Antibody Fv design against a DUF4911 protein

A helix-borne glutamate, hemmed in by the starting antibody's third heavy-chain loop, marked the site on the target, a DUF4911 domain-containing protein from Negativicutes. All structures and effects on binding here are computed estimates rather than measurements.

Target sequence: MNEIIKLKISPKNINFFNRIMEGYEYLGVVTTLDKNAGILIISTTKDFYEDVLGIVENMPIPVIRIKSS

Starting Fv: VH: QVQLVQSGAEVKKPGSSVKVSCKASGGTSRSLIISWVRQAPGQGLEWMGRIIPVVDLTNYAQKFQGRVTITADKSTSTAYMELSSLRSEDTAVYYCARITYDLDSNSFINYMNVWGQGTAVTVSS VL: DIQMTQSPSSLSASVGDRVTITCRASQSINKALSWYQQKPGKAPKLLIYAASNLQSGVPSRFSGSGSGTDFTLTITSLQPEDFATYYCQQSLGKTYTFGQGTKVEIK

Co-folded model of the target and the binder:
């Protein structure tokens, strides 16, 4: 079962974001939906959904959460 | 439902340290993001810090930076708060609370919906 | 840290009264504000999250409003069991802050 977190970041920060999330690959997998707009998703589980939200909120770059509907 | 059970009351001397435990039980295998909040007698609530145990990520209120250490043991679902260099003004009830994120939101809205029973810590000479 | 200022510090009211408590943030926190009720000798209880969302099991006489810097908790018909201290709390950033509290006394 996949839970989806949709995010917007500055395109210049995508590589940095991906490298950080690679260190947490057991919590979720990042997919870039629109490289130019900086739109990403994280696919995670119910068990880790809130942990991933907390991690992303604490990143040293601006991250905007977008509703996943 | 998740329940939080804290360790018992403590009496400490000035200059010492106290370590309070908060054990989570019940509910599903959900995230255990724990916040610590204290309340001195007759005073308001004071947020101290929080931990995301899965990655050992902590944030501390500026007032407690350097004196508080929040840790967790994932294998026992237990969080700990240690306060060092105790003074009489650290006499308070210490609460743990689970942080819950709003799962249907376009922001990082969160709140503390489950609280431990509190641990009274008295610092006296 | 973001400062939260509650008003009033205390109030007395009669059963059935409409009670309003305000909370002001030192900078915009959008809707990242919660309200808690605490009775003597008890842990705080969540009433409202995201400024206006009523927590499950909380009576509908409680409501919250506001966004940005100015927030309000309203009790539309005060009941004897509403004697308590009320706290607002911001959760926008990496650190959280409570207001100083508002003690509600029933006449």
């Amino acid at each position: 079962m996949n839970e989806i977190i949709k995010l917007k970041i500055s395109p210049k920060n995508i590589n940095f974001f991906n490298r950080i999330m690679e260190g947490y690959e057991y919590l979720g997998v990042v997919t870039t939906l629109d490289k130019n707009a900086g739109i990403l998703i994280i696919s995670t589980t119910k068990d880790f959904y809130e942990d991933v939200l907390g991690i992303v909120e604490n990143m040293p770059i601006p991250v905007i959460r977008i509703k996943s509907s | 439902q998740v329940q939080l059970v804290q360790s018992g009351a403590e009496v400490k001397k000035p200059g010492s340290s106290v370590k309070v435990s908060c054990k989570a039980s019940g509910g599903t295998s959900r995230s255990l993001i724990i916040s610590w909040v204290r309340q001195a007698p007759g005073q308001g609530l004071e947020w101290m810090g929080r931990i995301i145990p899965v990655v050992d990520l902590t944030n501390y209120a500026q007032k407690f930076q350097g004196r508080v250490t929040i840790t967790a043991d994932k294998s026992t679902s237990t969080a700990y708060m240690e306060l060092s260099s105790l003074r009489s003004e650290d006499t308070a009830v210490y609460y743990c609370a689970r942080i819950t994120y709003d799962l249907d939101s376009n922001s990082f809205i969160n709140y503390m919906n489950v609280w431990g029973q509190g641990t009274a810590v008295t610092v006296s000479s | 840290d973001i400062q939260m200022t509650q008003s009033p510090s205390s109030l007395s009211a009669s059963v059935g009264d409409r009670v309003t408590i305000t909370c002001r943030a030192s900078q915009s926190i959008n809707k990242a504000l919660s309200w808690y009720q605490q009775k003597p000798g008890k842990a705080p209880k969540l009433l409202i999250y995201a400024a206006s969302n009523l927590q499950s099991g909380v009576p509908s006489r409680f409501s919250g409003s506001g966004s940005g810097t100015d927030f309000t908790l309203t009790i539309t018909s005060l009941q004897p069991e509403d004697f308590a201290t009320y706290y607002c709390q911001q959760s926008l950033g990496k650190t959280y802050t409570f207001g100083q509290g508002t003690k509600v006394e029933i006449k």

HC and LC denote the antibody's heavy and light chains, each numbered sequentially. Every step mutated the incumbent, the best design so far, and mutations were carried forward only where stated.

Step 1. HC Y101Q, N106Q and S107G were tried together. Y101 had lain against target E50, L53 and G54, hydrogen-bonding to E50 and E57. N106 had touched target K67, and the S107 backbone had bonded to target R65. Predicted binding was much weaker, with no reliable placement of the antibody. Losing the ring against the helix was a plausible cause, though it was not isolated.

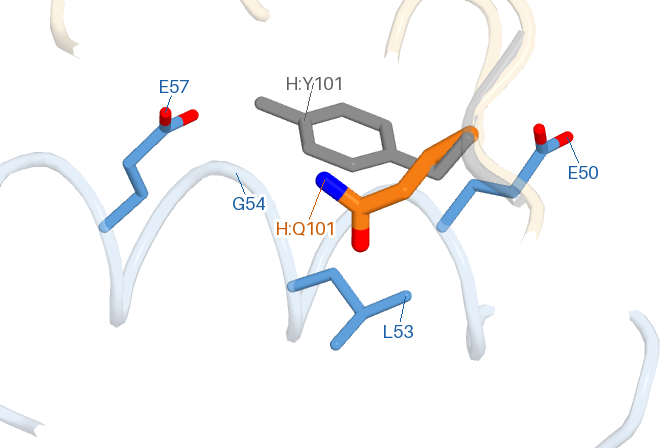
HC Y101Q by target E50, L53, G54 and E57, with the old side chain gray, the new one orange and the target blue. Only one of the repeated predictions is pictured each time, with dashes for its possible hydrogen bonds; the description keeps to bonds found in a majority of the models.

Step 2. HC F108Y added a hydroxyl to a ring nestled among target L53, V56, E57, V63 and R65. This alone was predicted to weaken binding sharply, and the pose became uncertain. The largely nonpolar pocket probably lacked room or a partner for the hydroxyl.

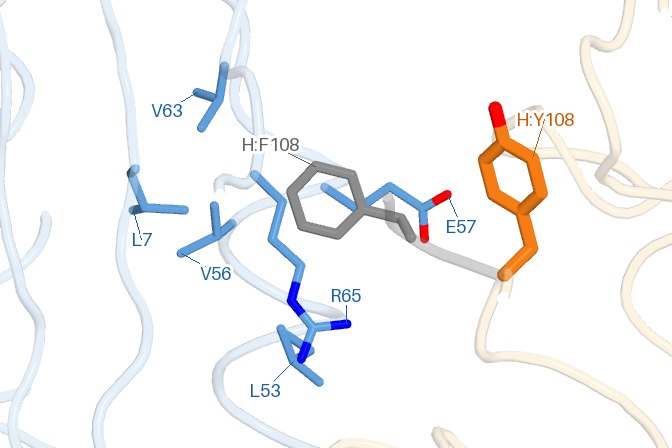
HC F108Y overlaid near target L53, V56, V63 and R65.

Step 3. HC N59A, Y101N, D104N and N106D came next. N59 had hydrogen-bonded to target N58, Y101 had covered the helix, D104 had formed a salt bridge with target K67, and N106 had rested on that lysine. Predicted binding was far weaker, and no dependable pose emerged. The lost ring, charge or hydrogen bond could each have contributed.

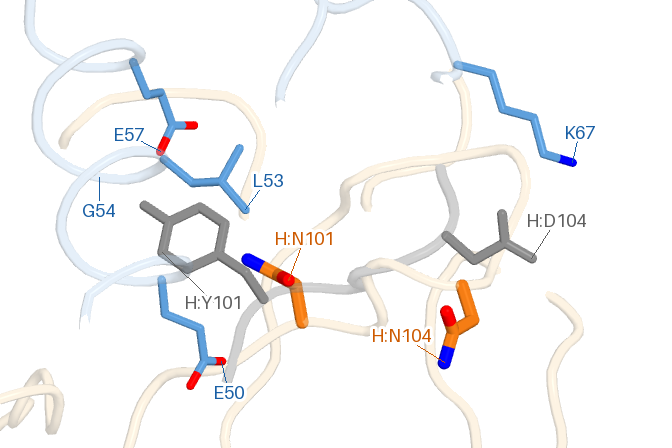
HC Y101N and D104N overlaid near target E50, L53, E57 and K67.

Step 4. LC K94L replaced a lysine that leaned on target N58. The mutation was predicted to strengthen binding and entered the incumbent. Leucine touched both target E57 and N58, while HC N106 lost contact with target K67. A branched nonpolar side chain probably fitted this stretch of helix more snugly than a flexible, charged one.

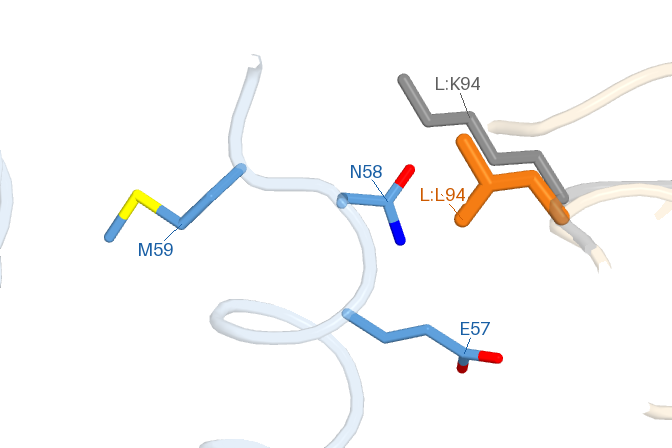
LC K94L beside target E57, N58 and M59.

Step 5. HC R30K exchanged an arginine that had no consistent target contact. Predicted binding was essentially unchanged. The lysine reached target D47 and HC N106 regained target K67, but these peripheral contacts apparently added little.

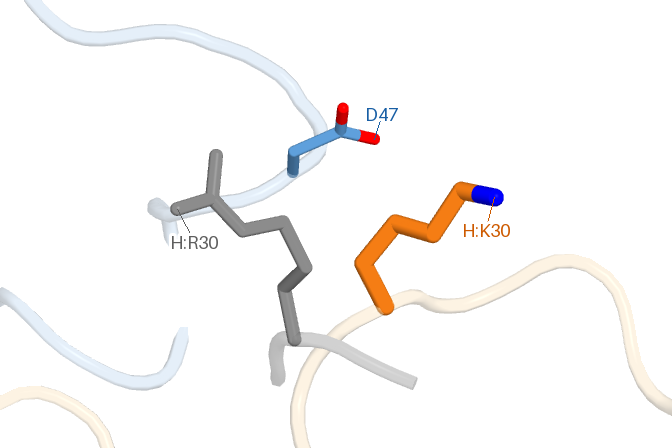
HC R30K beside target D47.

Step 6. LC L92N made a polar residue of a leucine that lay clear of the target. The mutation left predicted binding about level. Asparagine also stayed clear, and contacts gained elsewhere, from HC S31 to target D47 and HC N106 to target I66 and K67, brought no evident benefit.

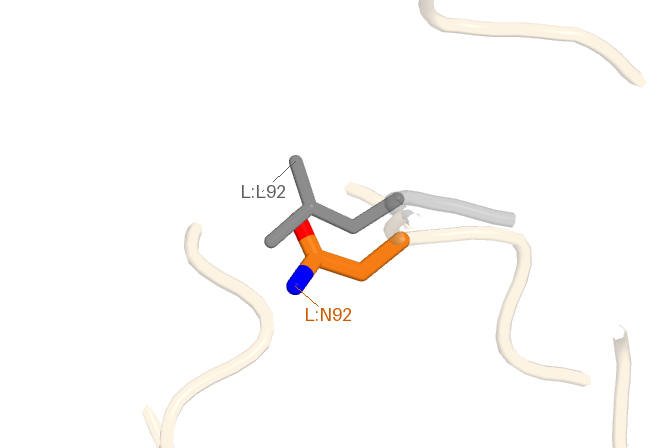
Close-up of LC L92N.

Step 7. HC T100R, L103R, N106D and M112L were combined. T100 had grazed target E50, and L103 had rested on target Y49, with backbone bonds to Y49 and R65. N106 had skirted target R65 and K67, while M112 had no regular contact. Predicted binding was stronger, and all four were kept. R100 formed a salt bridge with target E50, and R103 formed one with target E3 while still touching Y49. HC D104 gained hydrogen bonds to target S68 and S69. D106 remained marginal and L112 out of contact. Better charge matching probably helped, but no single mutation could be credited.

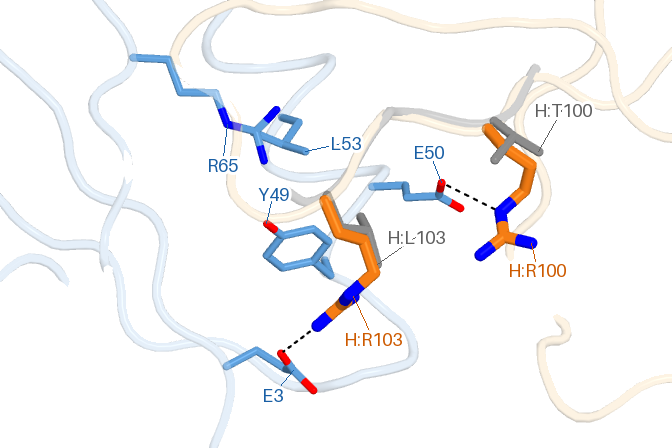
HC L103R and T100R among target E3, Y49, E50 and R65.

Step 8. HC R100S and R103Y replaced the arginines paired with target E50 and E3, and LC L94K replaced the leucine on target E57 and N58. Predicted binding hardly moved. S100 and K94 made only glancing contact, but Y103 hydrogen-bonded to E3 and lay against E3 and Y49. Elsewhere, HC V54 gained target Y24 and I55, while HC R50 lost its salt bridge to target E57. Gains may have offset losses, so the arginines did not appear indispensable.

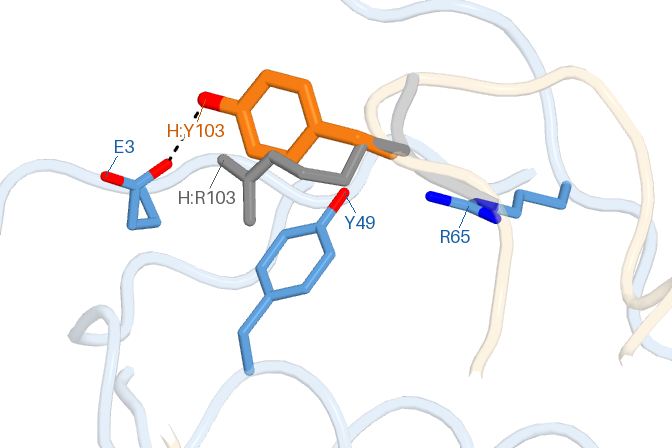
HC R103Y beside target E3, Y49 and R65.

Step 9. HC L57N altered a leucine lying against target N58. It was predicted to weaken binding, even though the asparagine hydrogen-bonded to N58. A bond that had to compete with water was probably poor compensation for nonpolar packing.

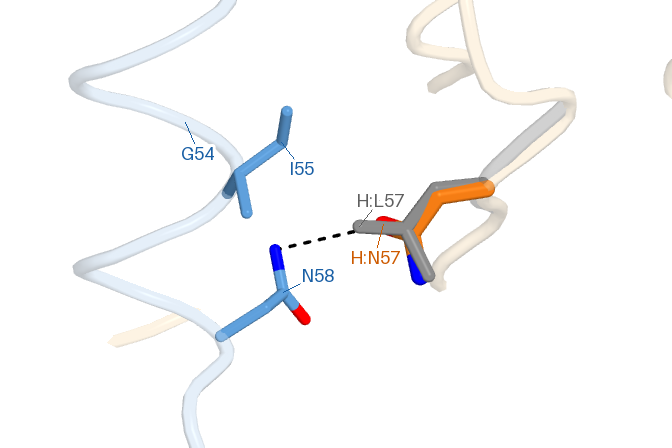
HC L57N beside target G54, I55 and N58.

Step 10. HC D106K reversed the charge of a residue at the fringe of target R65 and K67. Predicted binding was much weaker, and the complex could not be modelled with confidence. Repulsion from those basic residues was the likely reason, since earlier incumbents had accommodated neutral asparagine there.

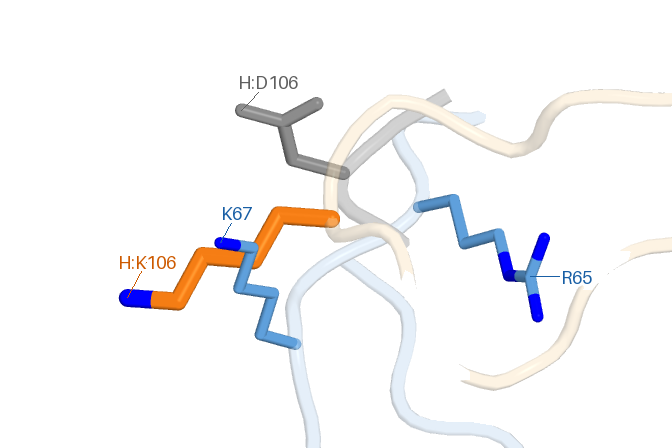
HC D106K overlaid near target R65 and K67.

Step 11. HC I99L was joined by LC N30G and T95S. I99 had only brushed target E50, and neither LC residue had a lasting contact. The set was predicted to strengthen binding and passed into the incumbent. L99 still just brushed E50, and the LC positions stayed off the target, so the contacts did not explain the gain.

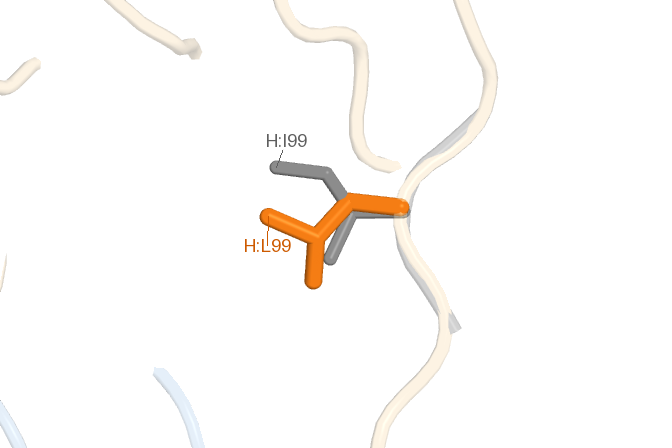
Close-up of HC I99L.

Step 12. HC R100T, R103L and D106N restored starting residues in place of the arginines bridging to target E50 and E3 and the aspartate near target R65 and K67. Predicted binding became far weaker. T100 hydrogen-bonded to E50, L103 touched target Y49 and bonded to R65 through its backbone, and N106 touched K67. HC R98 took up a salt bridge with E50, but HC I33 and Y101 lost their hold on it. Together with step 8, this suggested that losing the arginines was costly unless other contacts, perhaps one to E3, compensated.

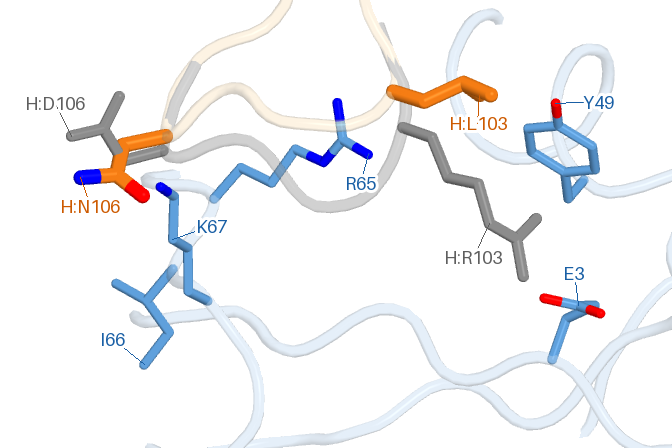
HC R103L and D106N among target E3, Y49, R65 and K67.

Step 13. HC L99P and S105G accompanied LC L94M. L99 had grazed target E50, the S105 backbone had bonded to target R65, and L94 had covered target E57 and N58. The combination was predicted to weaken binding greatly. P99 drew away from the target, G105 kept the backbone bond, and M94 touched only N58. These modest contact changes explained little, although proline and glycine may have unsettled the loop.

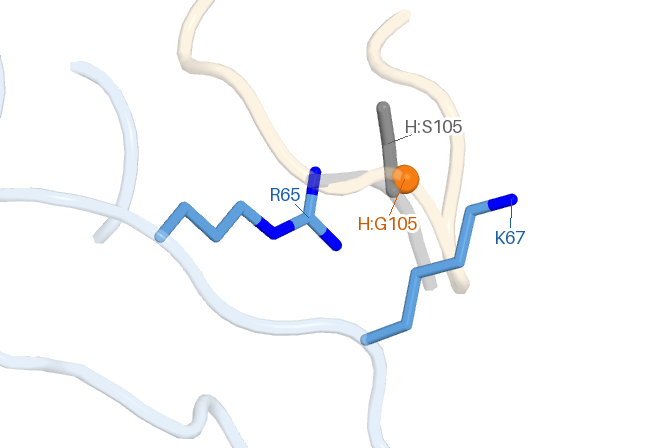
HC S105G beside target R65 and K67.

Step 14. HC L99R, D104Y, S107T and F108Y were applied together. L99 had bordered target E50, and D104 had touched target K67 and bonded to Y49, S68 and S69. S107 had bonded to target R65, and F108 had filled the pocket by target L53 and V56. Predicted binding was far weaker, with no trustworthy pose. F108Y might have sufficed, given step 2, so the others could not be judged.

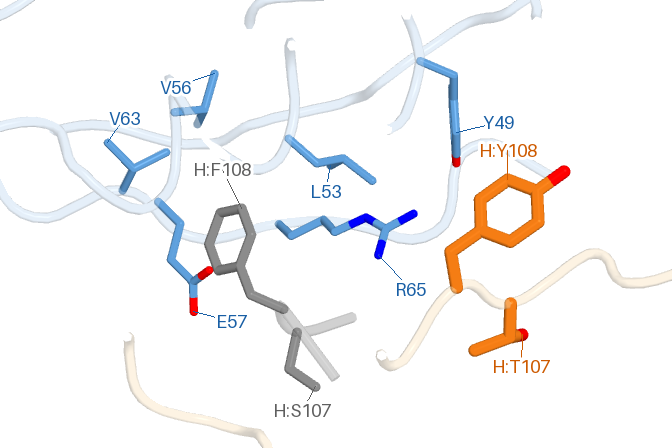
HC F108Y and S107T overlaid near target L53, V56 and R65.

Step 15. HC R100S, R103G and F108Y were paired with LC S91G. The arginines had bridged to target E50 and E3, F108 had occupied its pocket, and S91 had scarcely reached target E57. These mutations were predicted to weaken binding severely, leaving the pose unresolved. The pocket hydroxyl was again a suspect, as was the missing side chain at HC 103.

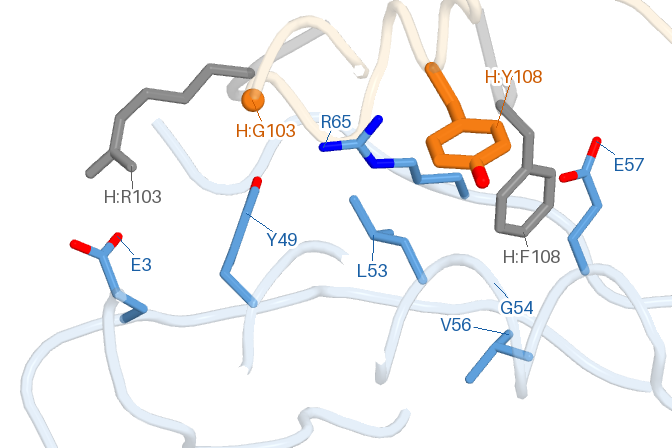
HC F108Y and R103G overlaid near target E3, Y49, L53 and V56.

Step 16. HC I33F enlarged a residue resting on target E50. Weaker binding was predicted. The ring touched target G54 as well as E50, but HC Y101 lost its backbone bond to E50, which suggested that the extra bulk had nudged the neighboring loop.

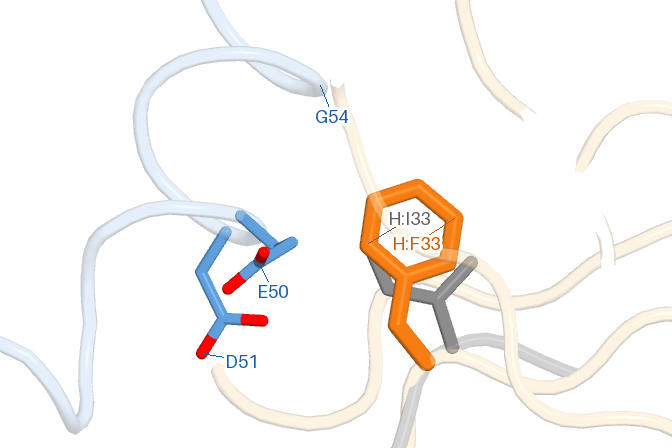
HC I33F beside target E50, D51 and G54.

Step 17. HC R100G, HC F108I and LC L94V shortened the side chains that had met target E50, the L53 and V56 pocket, and target E57 and N58, respectively. Predicted binding was much weaker, and the antibody found no convincing position. An underfilled pocket and a lost salt bridge were both plausible causes.

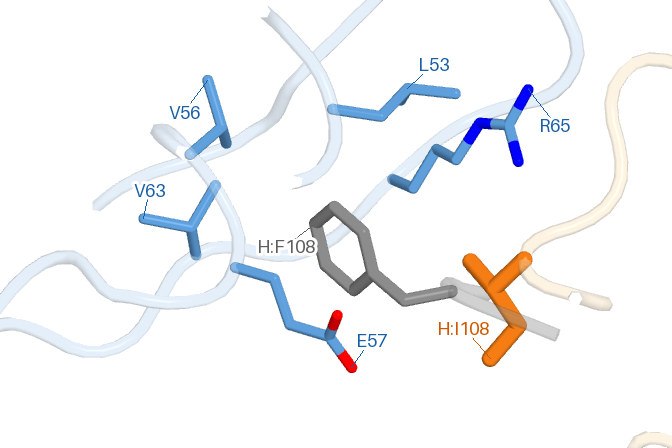
HC F108I overlaid near target L53, V56, V63 and R65.

Step 18. HC Y101N and S107D were tested with LC G93M. Y101 had spanned target E50 to E57, the S107 backbone had bonded to target R65, and G93 had lain at the edge of target E57. The set was predicted to weaken binding markedly, and no credible pose remained. Every replacement of Y101 had fared this way, though always alongside other mutations.

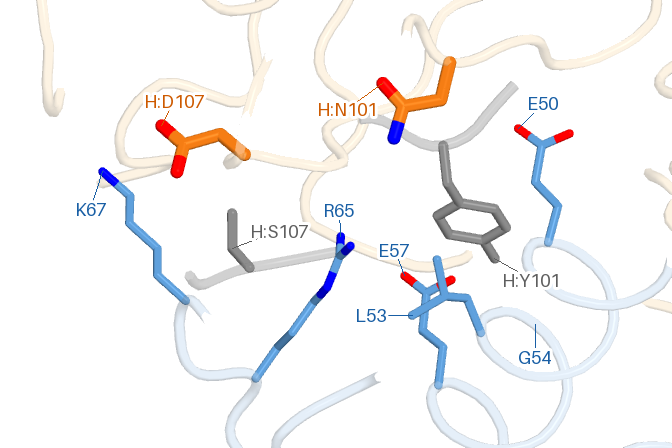
HC Y101N and S107D overlaid near target E50, L53, E57 and R65.

The best design was the incumbent from step 11, carrying HC I99L, T100R, L103R, N106D and M112L with LC N30G, K94L and T95S. Its interface was confidently modelled, and its predicted binding was far stronger than at the start.

Final Fv: VH: QVQLVQSGAEVKKPGSSVKVSCKASGGTSRSLIISWVRQAPGQGLEWMGRIIPVVDLTNYAQKFQGRVTITADKSTSTAYMELSSLRSEDTAVYYCARLRYDRDSDSFINYLNVWGQGTAVTVSS VL: DIQMTQSPSSLSASVGDRVTITCRASQSIGKALSWYQQKPGKAPKLLIYAASNLQSGVPSRFSGSGSGTDFTLTITSLQPEDFATYYCQQSLGLSYTFGQGTKVEIK

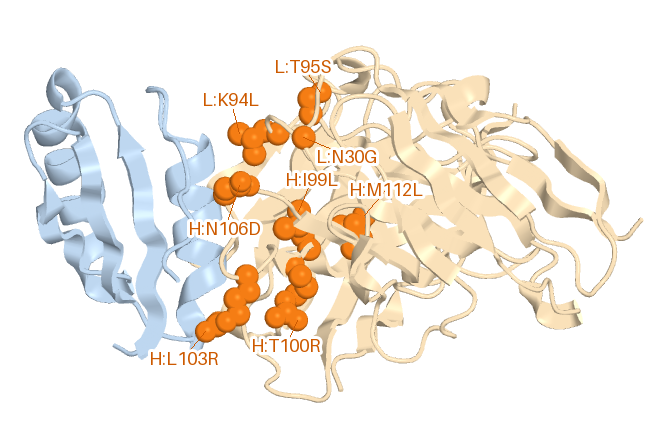
The final complex, with the target pale blue, the binder pale orange and mutated side chains as orange spheres.

The predictions favored phenylalanine at HC 108 in the pocket by target L53 and V56 and, less certainly, tyrosine at HC 101 along the helix. They favored leucine at HC 57 and LC 94 around target N58, and isoleucine at HC 33 against target E50. HC I52, V54 and V55 provided further nonpolar cover but were never varied.

Among polar contacts, the favored design set arginines at HC 100 and 103 against target E50 and E3, although serine and tyrosine there did about as well with lysine at LC 94. It also retained backbone bonds from HC 102, 105 and 107 to target R65, and aspartate at HC 104 by target S68 and S69. The predictions argued against a hydroxyl on the HC 108 ring, positive charge at HC 106, extra bulk at HC 33, and trading HC L57's packing for a hydrogen bond.